Side-chain swaps in a nanobody directed at a STAS domain-containing protein

The starting design was a 120-residue nanobody (VHH) modelled against a STAS domain-containing protein from Propionibacteriales, and it sat on the target mainly through its CDR3 loop. All structures and effects described here were predicted, and none rests on a binding measurement. Residues are numbered sequentially along each chain, without an antibody numbering scheme.

Target sequence: MSEQDRRLWHVTLTVAGDTVEPMLLRGALSRLREERPFIDTVEFTQNSAELQFWDEGAAMLDVASLALRLWSEHRESAGLPNWETVGLEVVEKSVRDTRGGVRSDQLTAPAPHPFHL

Starting nanobody sequence: QVQLQESGGGLVQAGGSLRLSCAASGSIFGIYSMGWYRQAPGKEREQVAGIDLDGTTTYADSVKGRFTISRDNDTVYLQMNSLKPEDTAVYYCAAERKFFSRGYEPETYWGQGTQVTVSS

The predicted pose of the binder on its target:
Amino acid sequence: MSEQDRRLWHVTLTVAGDTVEPMLLRGALSRLREERPFIDTVEFTQNSAELQFWDEGAAMLDVASLALRLWSEHRESAGLPNWETVGLEVVEKSVRDTRGGVRSDQLTAPAPHPFHL
Amino acid sequence: QVQLQESGGGLVQAGGSLRLSCAASGSIFGIYSMGWYRQAPGKEREQVAGIDLDGTTTYADSVKGRFTISRDNDTVYLQMNSLKPEDTAVYYCAAERKFFSRGYEPETYWGQGTQVTVSS
Repeated sequence: MSEQDRRLWHVTLTVAGDTVEPMLLRGALSRLREERPFIDTVEFTQNSAELQFWDEGAAMLDVASLALRLWSEHRESAGLPNWETVGLEVVEKSVRDTRGGVRSDQLTAPAPHPFHL
Repeated sequence: QVQLQESGGGLVQAGGSLRLSCAASGSIFGIYSMGWYRQAPGKEREQVAGIDLDGTTTYADSVKGRFTISRDNDTVYLQMNSLKPEDTAVYYCAAERKFFSRGYEPETYWGQGTQVTVSS
């Protein structure tokens, strides 16, 4: 793949499972970030976590496929529980940058409905 | 593709100050860590200062206390005070990021460099 075919994608990965003591979970998640420095942010509750990071790839599906393996491949070394992936968002940078700024136009409603006539 | 453009270099007398700027294309704020490197003739390129995504700064021992790195969105600055002839070099801006898809190998982009010459 040429460098011109590379695209940047923002990934949000959500995992969830059984409740874990919050201090233990915080420590384990901190270790995960230290071991996997591509991870930008981690937000969590006692039974869920949301990881955010940037990745590069020519196709959204390739980025998504790799992201879905993140927890199963890296949780064990950090001492994290065997939670399931329950959410994934992959959005290209150019679209994401636009979403964070200017309000988009709305679709307008069509002329009066046939139901009323 | 990220493109970096340095500016602010020039000739200055020892003890003087310069402020380097590096403008980045592609809206890299929040994605790439940034840094300044320098290379004097016949020497290896060395890191001078770095700033991570969380704002944490690092400095080479030779410039600590004299140089300050800062960042404003896609622009990074290097304030150079109390300049010495030994600071004479080409200064390069760099942007670095580790990606999951690249097996943790960092991706680094470099600027073209700006000359700083410190006369005695």

In CDR3, binder R97 formed a salt bridge with target D40, and binder F99 lay across target L8, W54, D55 and E56. Binder F100 nestled among target F38, F53, L66, L70 and H74, while binder S101 hydrogen-bonded to target D55 and E56. Later residues of the loop reached target R36 and R6, and CDR1 touched target W54 and K93. All swaps were in the binder. Each variant was built on and compared with the best design up to that point, called the reference.

With R97S/F99T, the predicted affinity for the target fell sharply. No reliable binding pose emerged. Binder R97 had paired with target D40, hydrogen-bonded to the F38 backbone and, like binder F99, rested on target W54. Small hydroxyl side chains presumably replaced neither the charge nor the broad surface, although the two losses could not be separated.

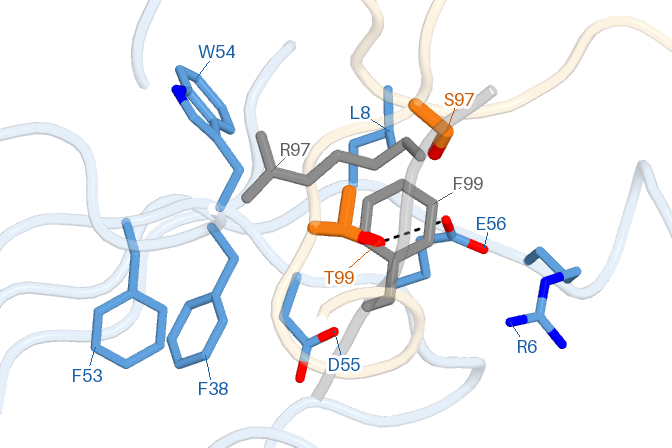
R97S and F99T near target F38, W54 and E56, with old side chains in gray, new ones in orange and target residues in blue. The close-ups each come from a single predicted structure, whose polar contacts are dashed; the description keeps to bonds found in a majority of the models.

The S27D/S101R variant was predicted to bind less avidly than the reference. Binder D27 gained a salt bridge to target K93 but lay near the like-charged target D97, and binder G26 lost its hydrogen bond to K93. Binder R101 reached target D62 and L66 but gave up serine's bonds to the D55 and E56 side chains. Either trade may have been unfavorable.

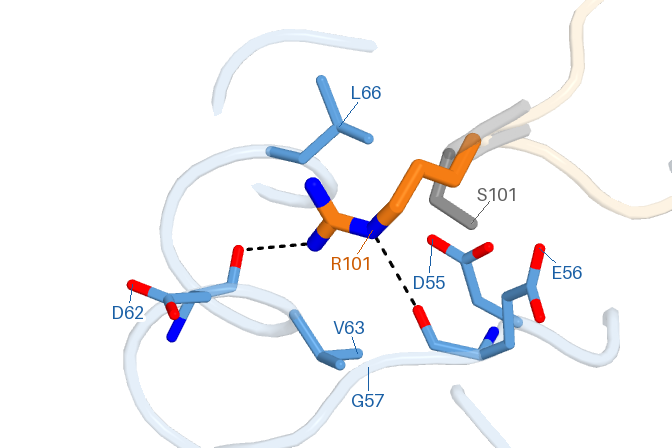
S101R with target D55, E56, D62 and L66.

D54F/F100Y was predicted to improve binding, and both swaps were carried forward. In CDR2, binder D54 had lacked a stable contact, whereas phenylalanine rested against target D40 and T41 and removed a negative charge from the vicinity of D40. Binder Y100 kept the old ring's packing and added hydrogen bonds to target H74 and, through the backbone, to D55. Both changes plausibly contributed.

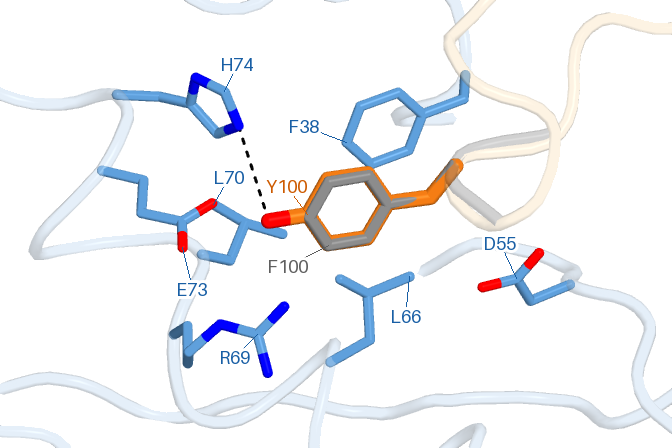
F100Y among target F38, D55, L66, L70 and H74.

Our model estimated that S27D/E107K/Y109S greatly diminished binding. Reversing the charge of binder E107 removed its salt bridge to target R6, where a lysine would probably be repelled. Positions 27 and 109, previously in only glancing contact, held no lasting contact either. The binder shifted, and its F54 left target D40 and T41.

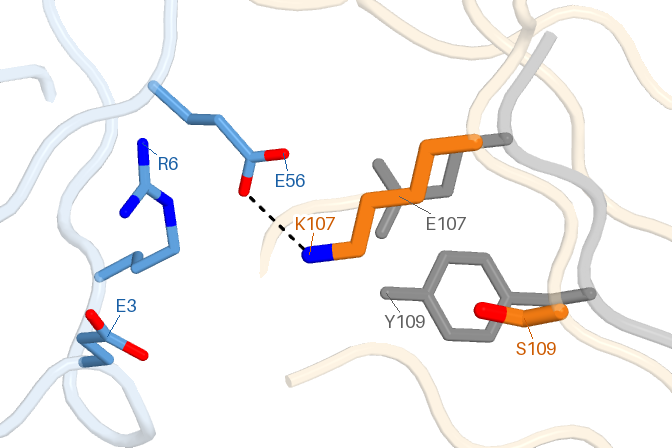
E107K and Y109S with target E3, R6 and E56.

With I31V/S101F, the expected affinity dropped steeply. The model could not place the binder with confidence. Valine offered less surface than binder I31 had presented to target W54 and K93. Phenylalanine at 101 put a bulky ring where a small hydroxyl had bonded to the acidic target pair D55 and E56, a plausible though untested cause.

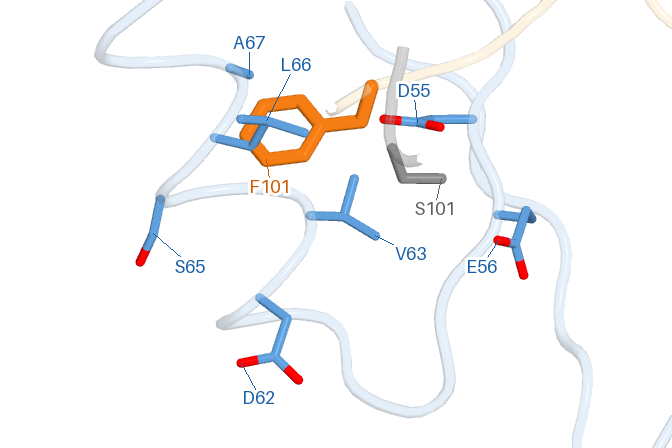
S101F, overlaid on the reference pose, with target D55, E56, D62 and L66.

The Y104E variant was predicted to bind about as well as the reference, and was not retained. Binder Y104 had leaned on target R36 and F38 and hydrogen-bonded to H74. Glutamate exchanged these contacts for a salt bridge to R36, apparently an even trade.

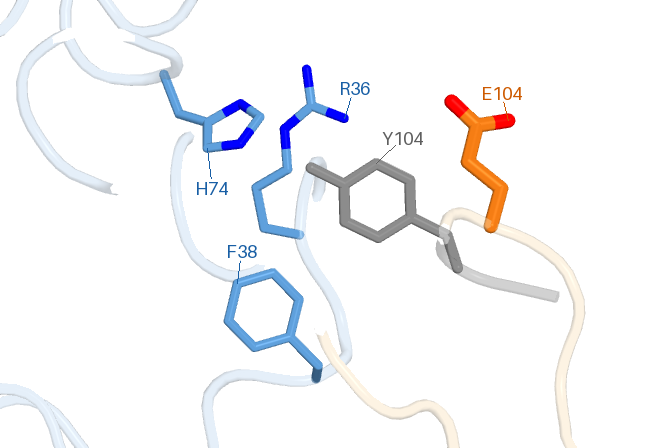
Y104E with target R36, F38 and H74.

F54W/F99L/Y109L was expected to impair binding severely. No dependable pose was found. Leucine at 99 removed the flat ring that had covered target L8, W54, D55 and E56, and the larger tryptophan may have fitted poorly against target D40 and T41. Binder Y109 had only grazed target E3 and R6, making it the least obvious cause.

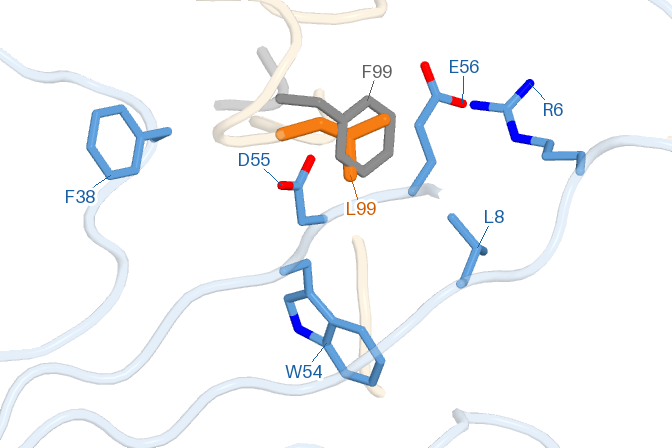
F99L with target L8, W54, D55 and E56.

Our model estimated that I31V/R97L/R102P weakened binding markedly. The binder had no well-defined placement. Leucine could not reproduce the bonds from binder R97 to target D40 and the backbone of target F38 and W54. Proline removed an arginine that had lain against target E56 and may have distorted CDR3, while valine again shortened the side chain facing target W54 and K93.

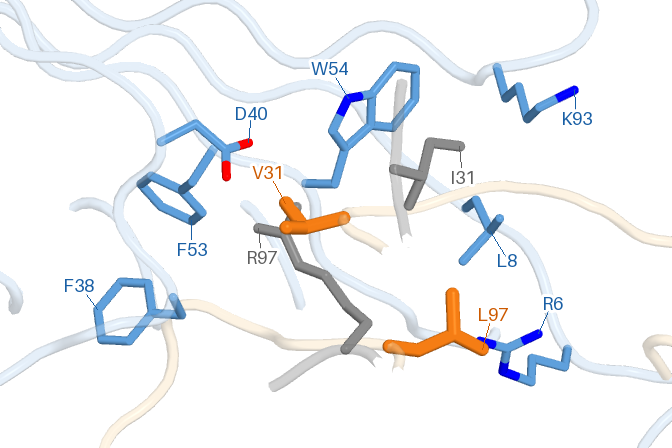
I31V and R97L, overlaid on the reference pose, with target F38, D40, W54 and K93.

With Y32V alone, the computed affinity fell a long way. No credible pose was obtained, although binder Y32 had made no persistent contact with the target in this reference. The contacts therefore did not explain the result. The aromatic ring may have supported the shape of the binding loops.

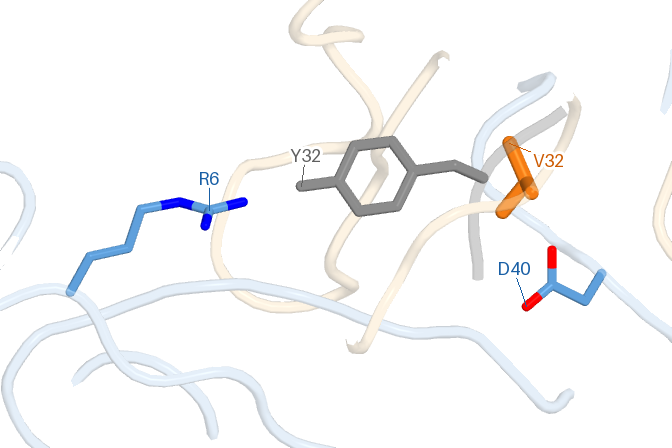
Y32V, overlaid on the reference pose, with target R6 and D40.

The L53I variant was predicted to bind more avidly than the reference, and it became the new reference. Binder residue 53, in CDR2, rested against target D40 both before and after, so no new contact accounted for the gain. Isoleucine branches closer to the backbone and may have steadied the loop.

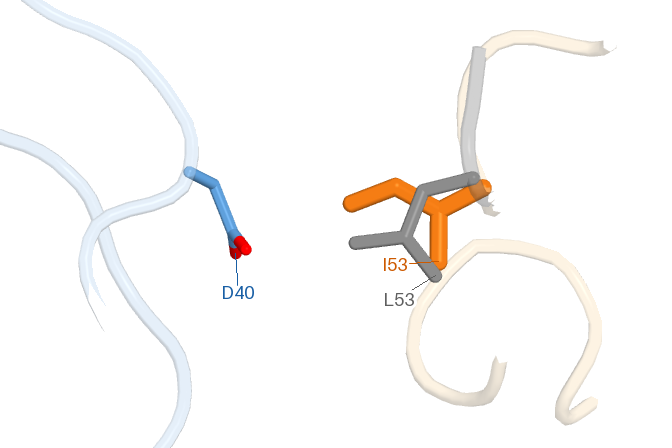
L53I beside target D40.

Y100T caused a large loss of predicted binding. The complex could not be modelled with confidence. Binder Y100 had filled the largely hydrophobic pocket of target F38, F53, L66 and L70 and hydrogen-bonded to H74. Threonine retained a hydroxyl but was presumably too short to fill the pocket or reach the histidine.

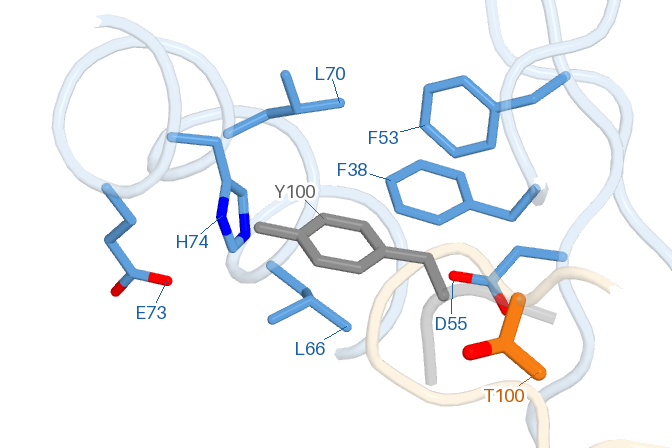
Y100T, overlaid on the reference pose, with target F38, F53, L66, L70 and H74.

Our model estimated that Y100N also diminished binding greatly. The placement of the binder was again uncertain. Asparagine can form hydrogen bonds, but it is small and polar. Together with the threonine result, this suggested that the target pocket needed a large ring and that hydrogen-bonding capacity alone was insufficient.

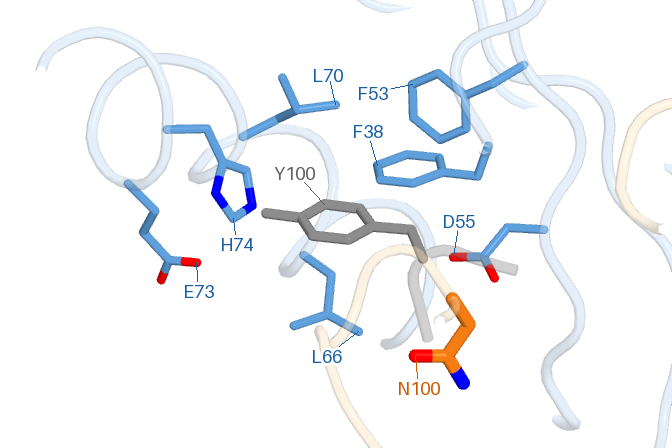
Y100N with target F38, F53, L66, L70 and H74.

With Y104D, the predicted affinity declined sharply. In this reference binder Y104 lay against target R36, whereas aspartate found no stable partner, and binder S101 lost a hydrogen bond to target E56. Glutamate had been tolerated here in an earlier background, so the negative charge was unlikely to be the problem. Aspartate, one carbon shorter, probably could not reach R36.

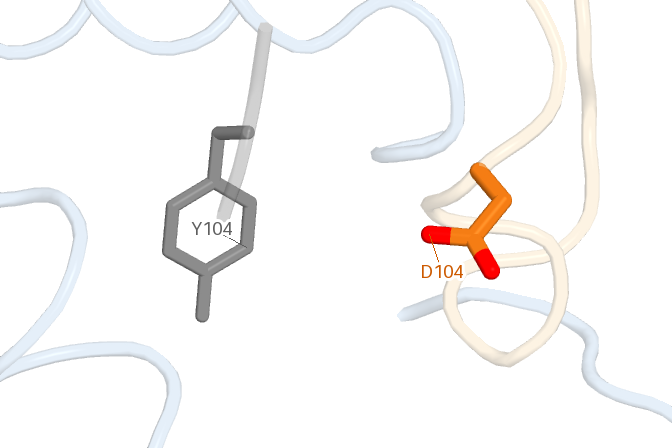
Y104D, with the reference binder overlaid on the variant's pose and no target residue near enough to draw.

The S101N/R102K/Y109A variant was expected to bind far less avidly than the reference. Binder N101 still bonded to target D55 and E56, and binder K102 gained a salt bridge to E56. However, alanine removed the hydrogen bond from position 109 to target R6, binder Y100 lost touch with target H74, and binder G26 released target K93. The larger residue at 101 may have displaced its neighbor, but no swap was tested alone.

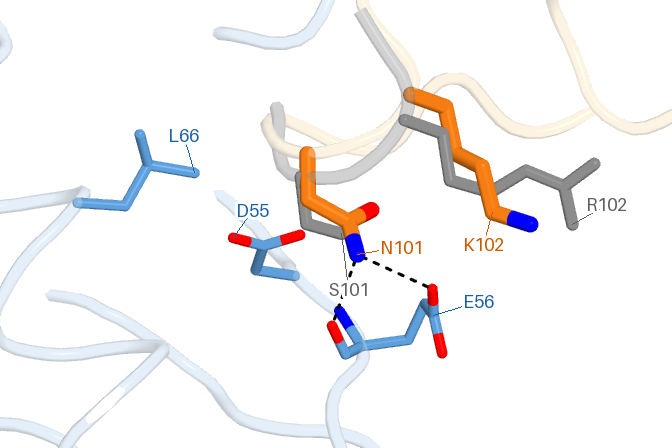
S101N and R102K with target D55, E56 and L66.

S33T/P106E made little difference to predicted binding, and the reference was kept. Neither binder position engaged the target consistently before or after the swaps. The backbone hydrogen bond from binder G26 to target K93 disappeared without evident net cost.

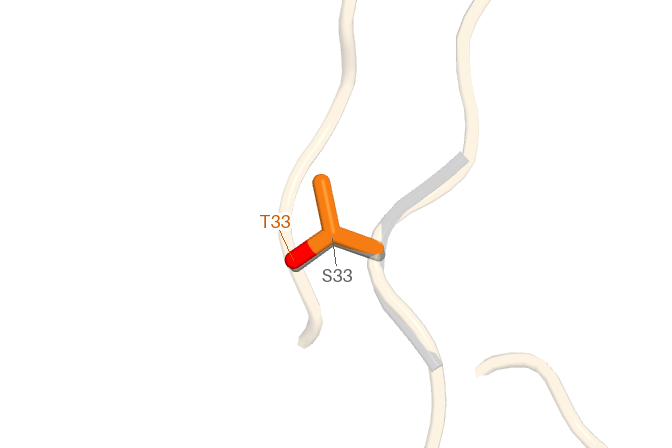
S33T, with no target residue near enough to draw.

Our model estimated that E96K/K98I/Y104E boosted binding, and all three swaps entered the reference. Binder K98 had touched target P37, and isoleucine extended this contact to F38, a nonpolar surface suited to a branched hydrocarbon side chain. Binder E104 again formed a salt bridge with target R36, while position 96 stayed out of contact. Because Y104E had been neutral alone, the gain may have come from the other swaps or from the combination.

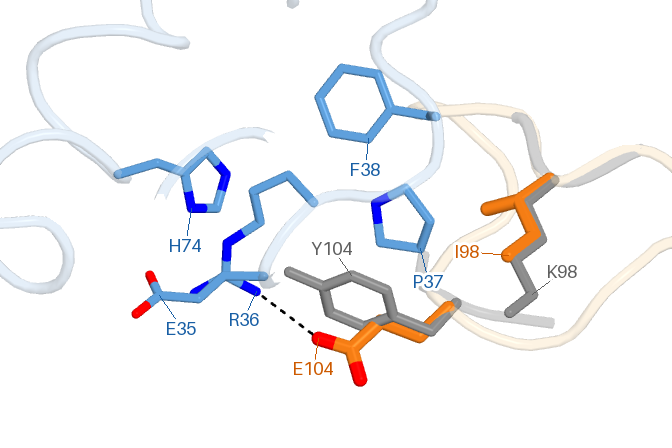
K98I and Y104E with target R36, P37, F38 and H74.

With Y32Q/I98W/Y100R, the modelled affinity fell substantially. Binder R100 reached target E73 to form a salt bridge, but lost H74 and brought a positive charge into the hydrophobic pocket, near target R36. Binder W98 kept the contacts with target P37 and F38. Binder Q32 exchanged the bond that tyrosine now made to target R6 for contacts with P37, I39 and D40. The pose shifted, drawing binder I31 off target W54 and K93, and the new contacts evidently did not compensate.

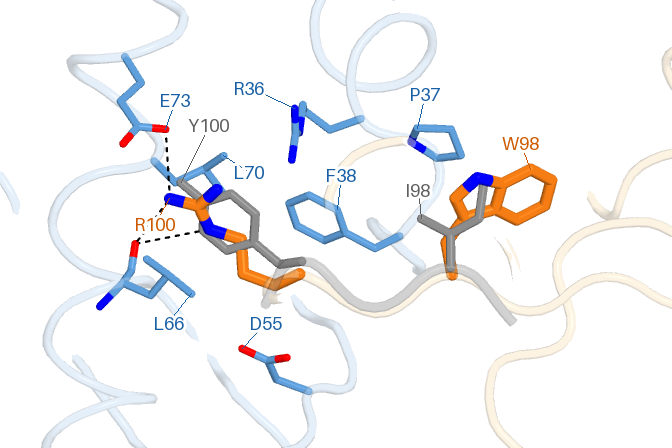
I98W and Y100R with target R36, P37, F38, L70 and E73.

The S27E/R97H variant was predicted to bind much less avidly than the reference. Binder E27 replaced a backbone hydrogen bond to target K93 with a salt bridge, but sat close to the acidic target D97. Binder H97 merely brushed target D40 and W54, losing arginine's salt bridge and its bond to the F38 backbone. The shorter, mostly uncharged histidine seemed the likelier cause.

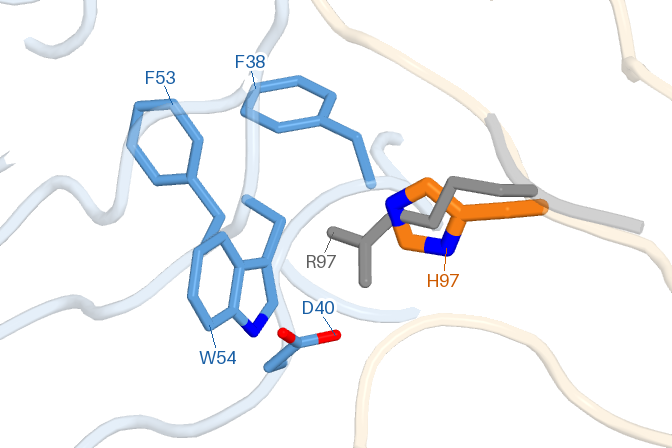
R97H with target F38, D40, F53 and W54.

Y109M was expected to leave binding about unchanged, and was not adopted. Methionine lost the hydrogen bond from binder Y109 to target R6, while binder R97 gained a bond to the target W54 backbone and binder E104 touched target F38. The tyrosine's bond thus appeared dispensable.

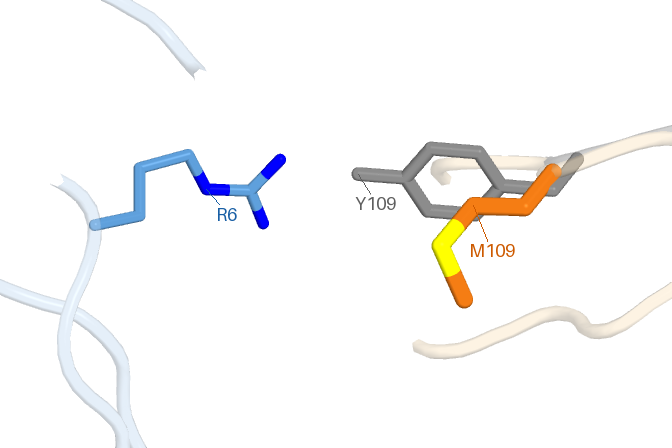
Y109M with target R6.

The best design overall carried L53I/D54F/E96K/K98I/F100Y/Y104E. It was predicted to bind far better than the starting design, with a confidently modelled interface.

Final nanobody sequence: QVQLQESGGGLVQAGGSLRLSCAASGSIFGIYSMGWYRQAPGKEREQVAGIDIFGTTTYADSVKGRFTISRDNDTVYLQMNSLKPEDTAVYYCAAKRIFYSRGEEPETYWGQGTQVTVSS

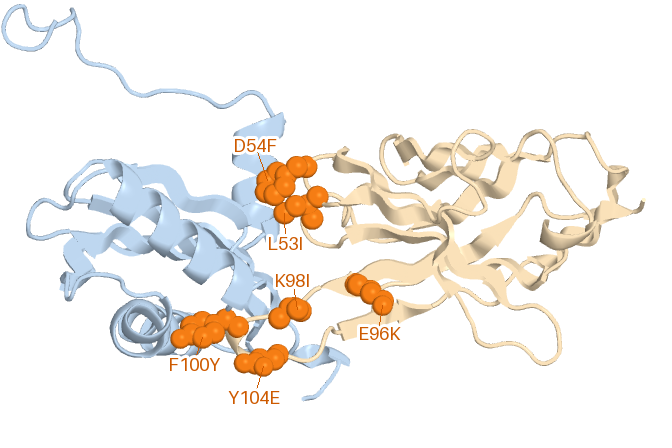
The final complex, with the target in pale blue, the binder in pale orange and the side chains that differ from the start as orange spheres.

Taken together, the predictions favored an aromatic ring at binder position 100, in the pocket of target F38, F53, L66 and L70, with tyrosine also able to bond to H74. Around it they favored arginine at 97 for target D40, phenylalanine at 99 over target L8 and W54, and a small serine at 101 beside target D55 and E56. Every variant altering one of these three was predicted to be weaker, although each carried other swaps too. Further from the pocket, the favored designs had nonpolar binder residues, I53 and F54 against target D40 and I98 against P37 and F38, and glutamates at 104 and 107 facing target R36 and R6. Tyrosine served about equally at 104, and position 109 accepted methionine.

The predictions argued against small polar residues at binder position 100, the short aspartate at 104, and valine in place of Y32, even where that ring made no direct contact. With less certainty, because the swaps came in groups, they also disfavored arginine at 100, lysine at 107, valine at 31 and an acid at 27, where target K93 has D97 close by. A new salt bridge did not ensure stronger predicted binding when the central packing and hydrogen bonds were disturbed.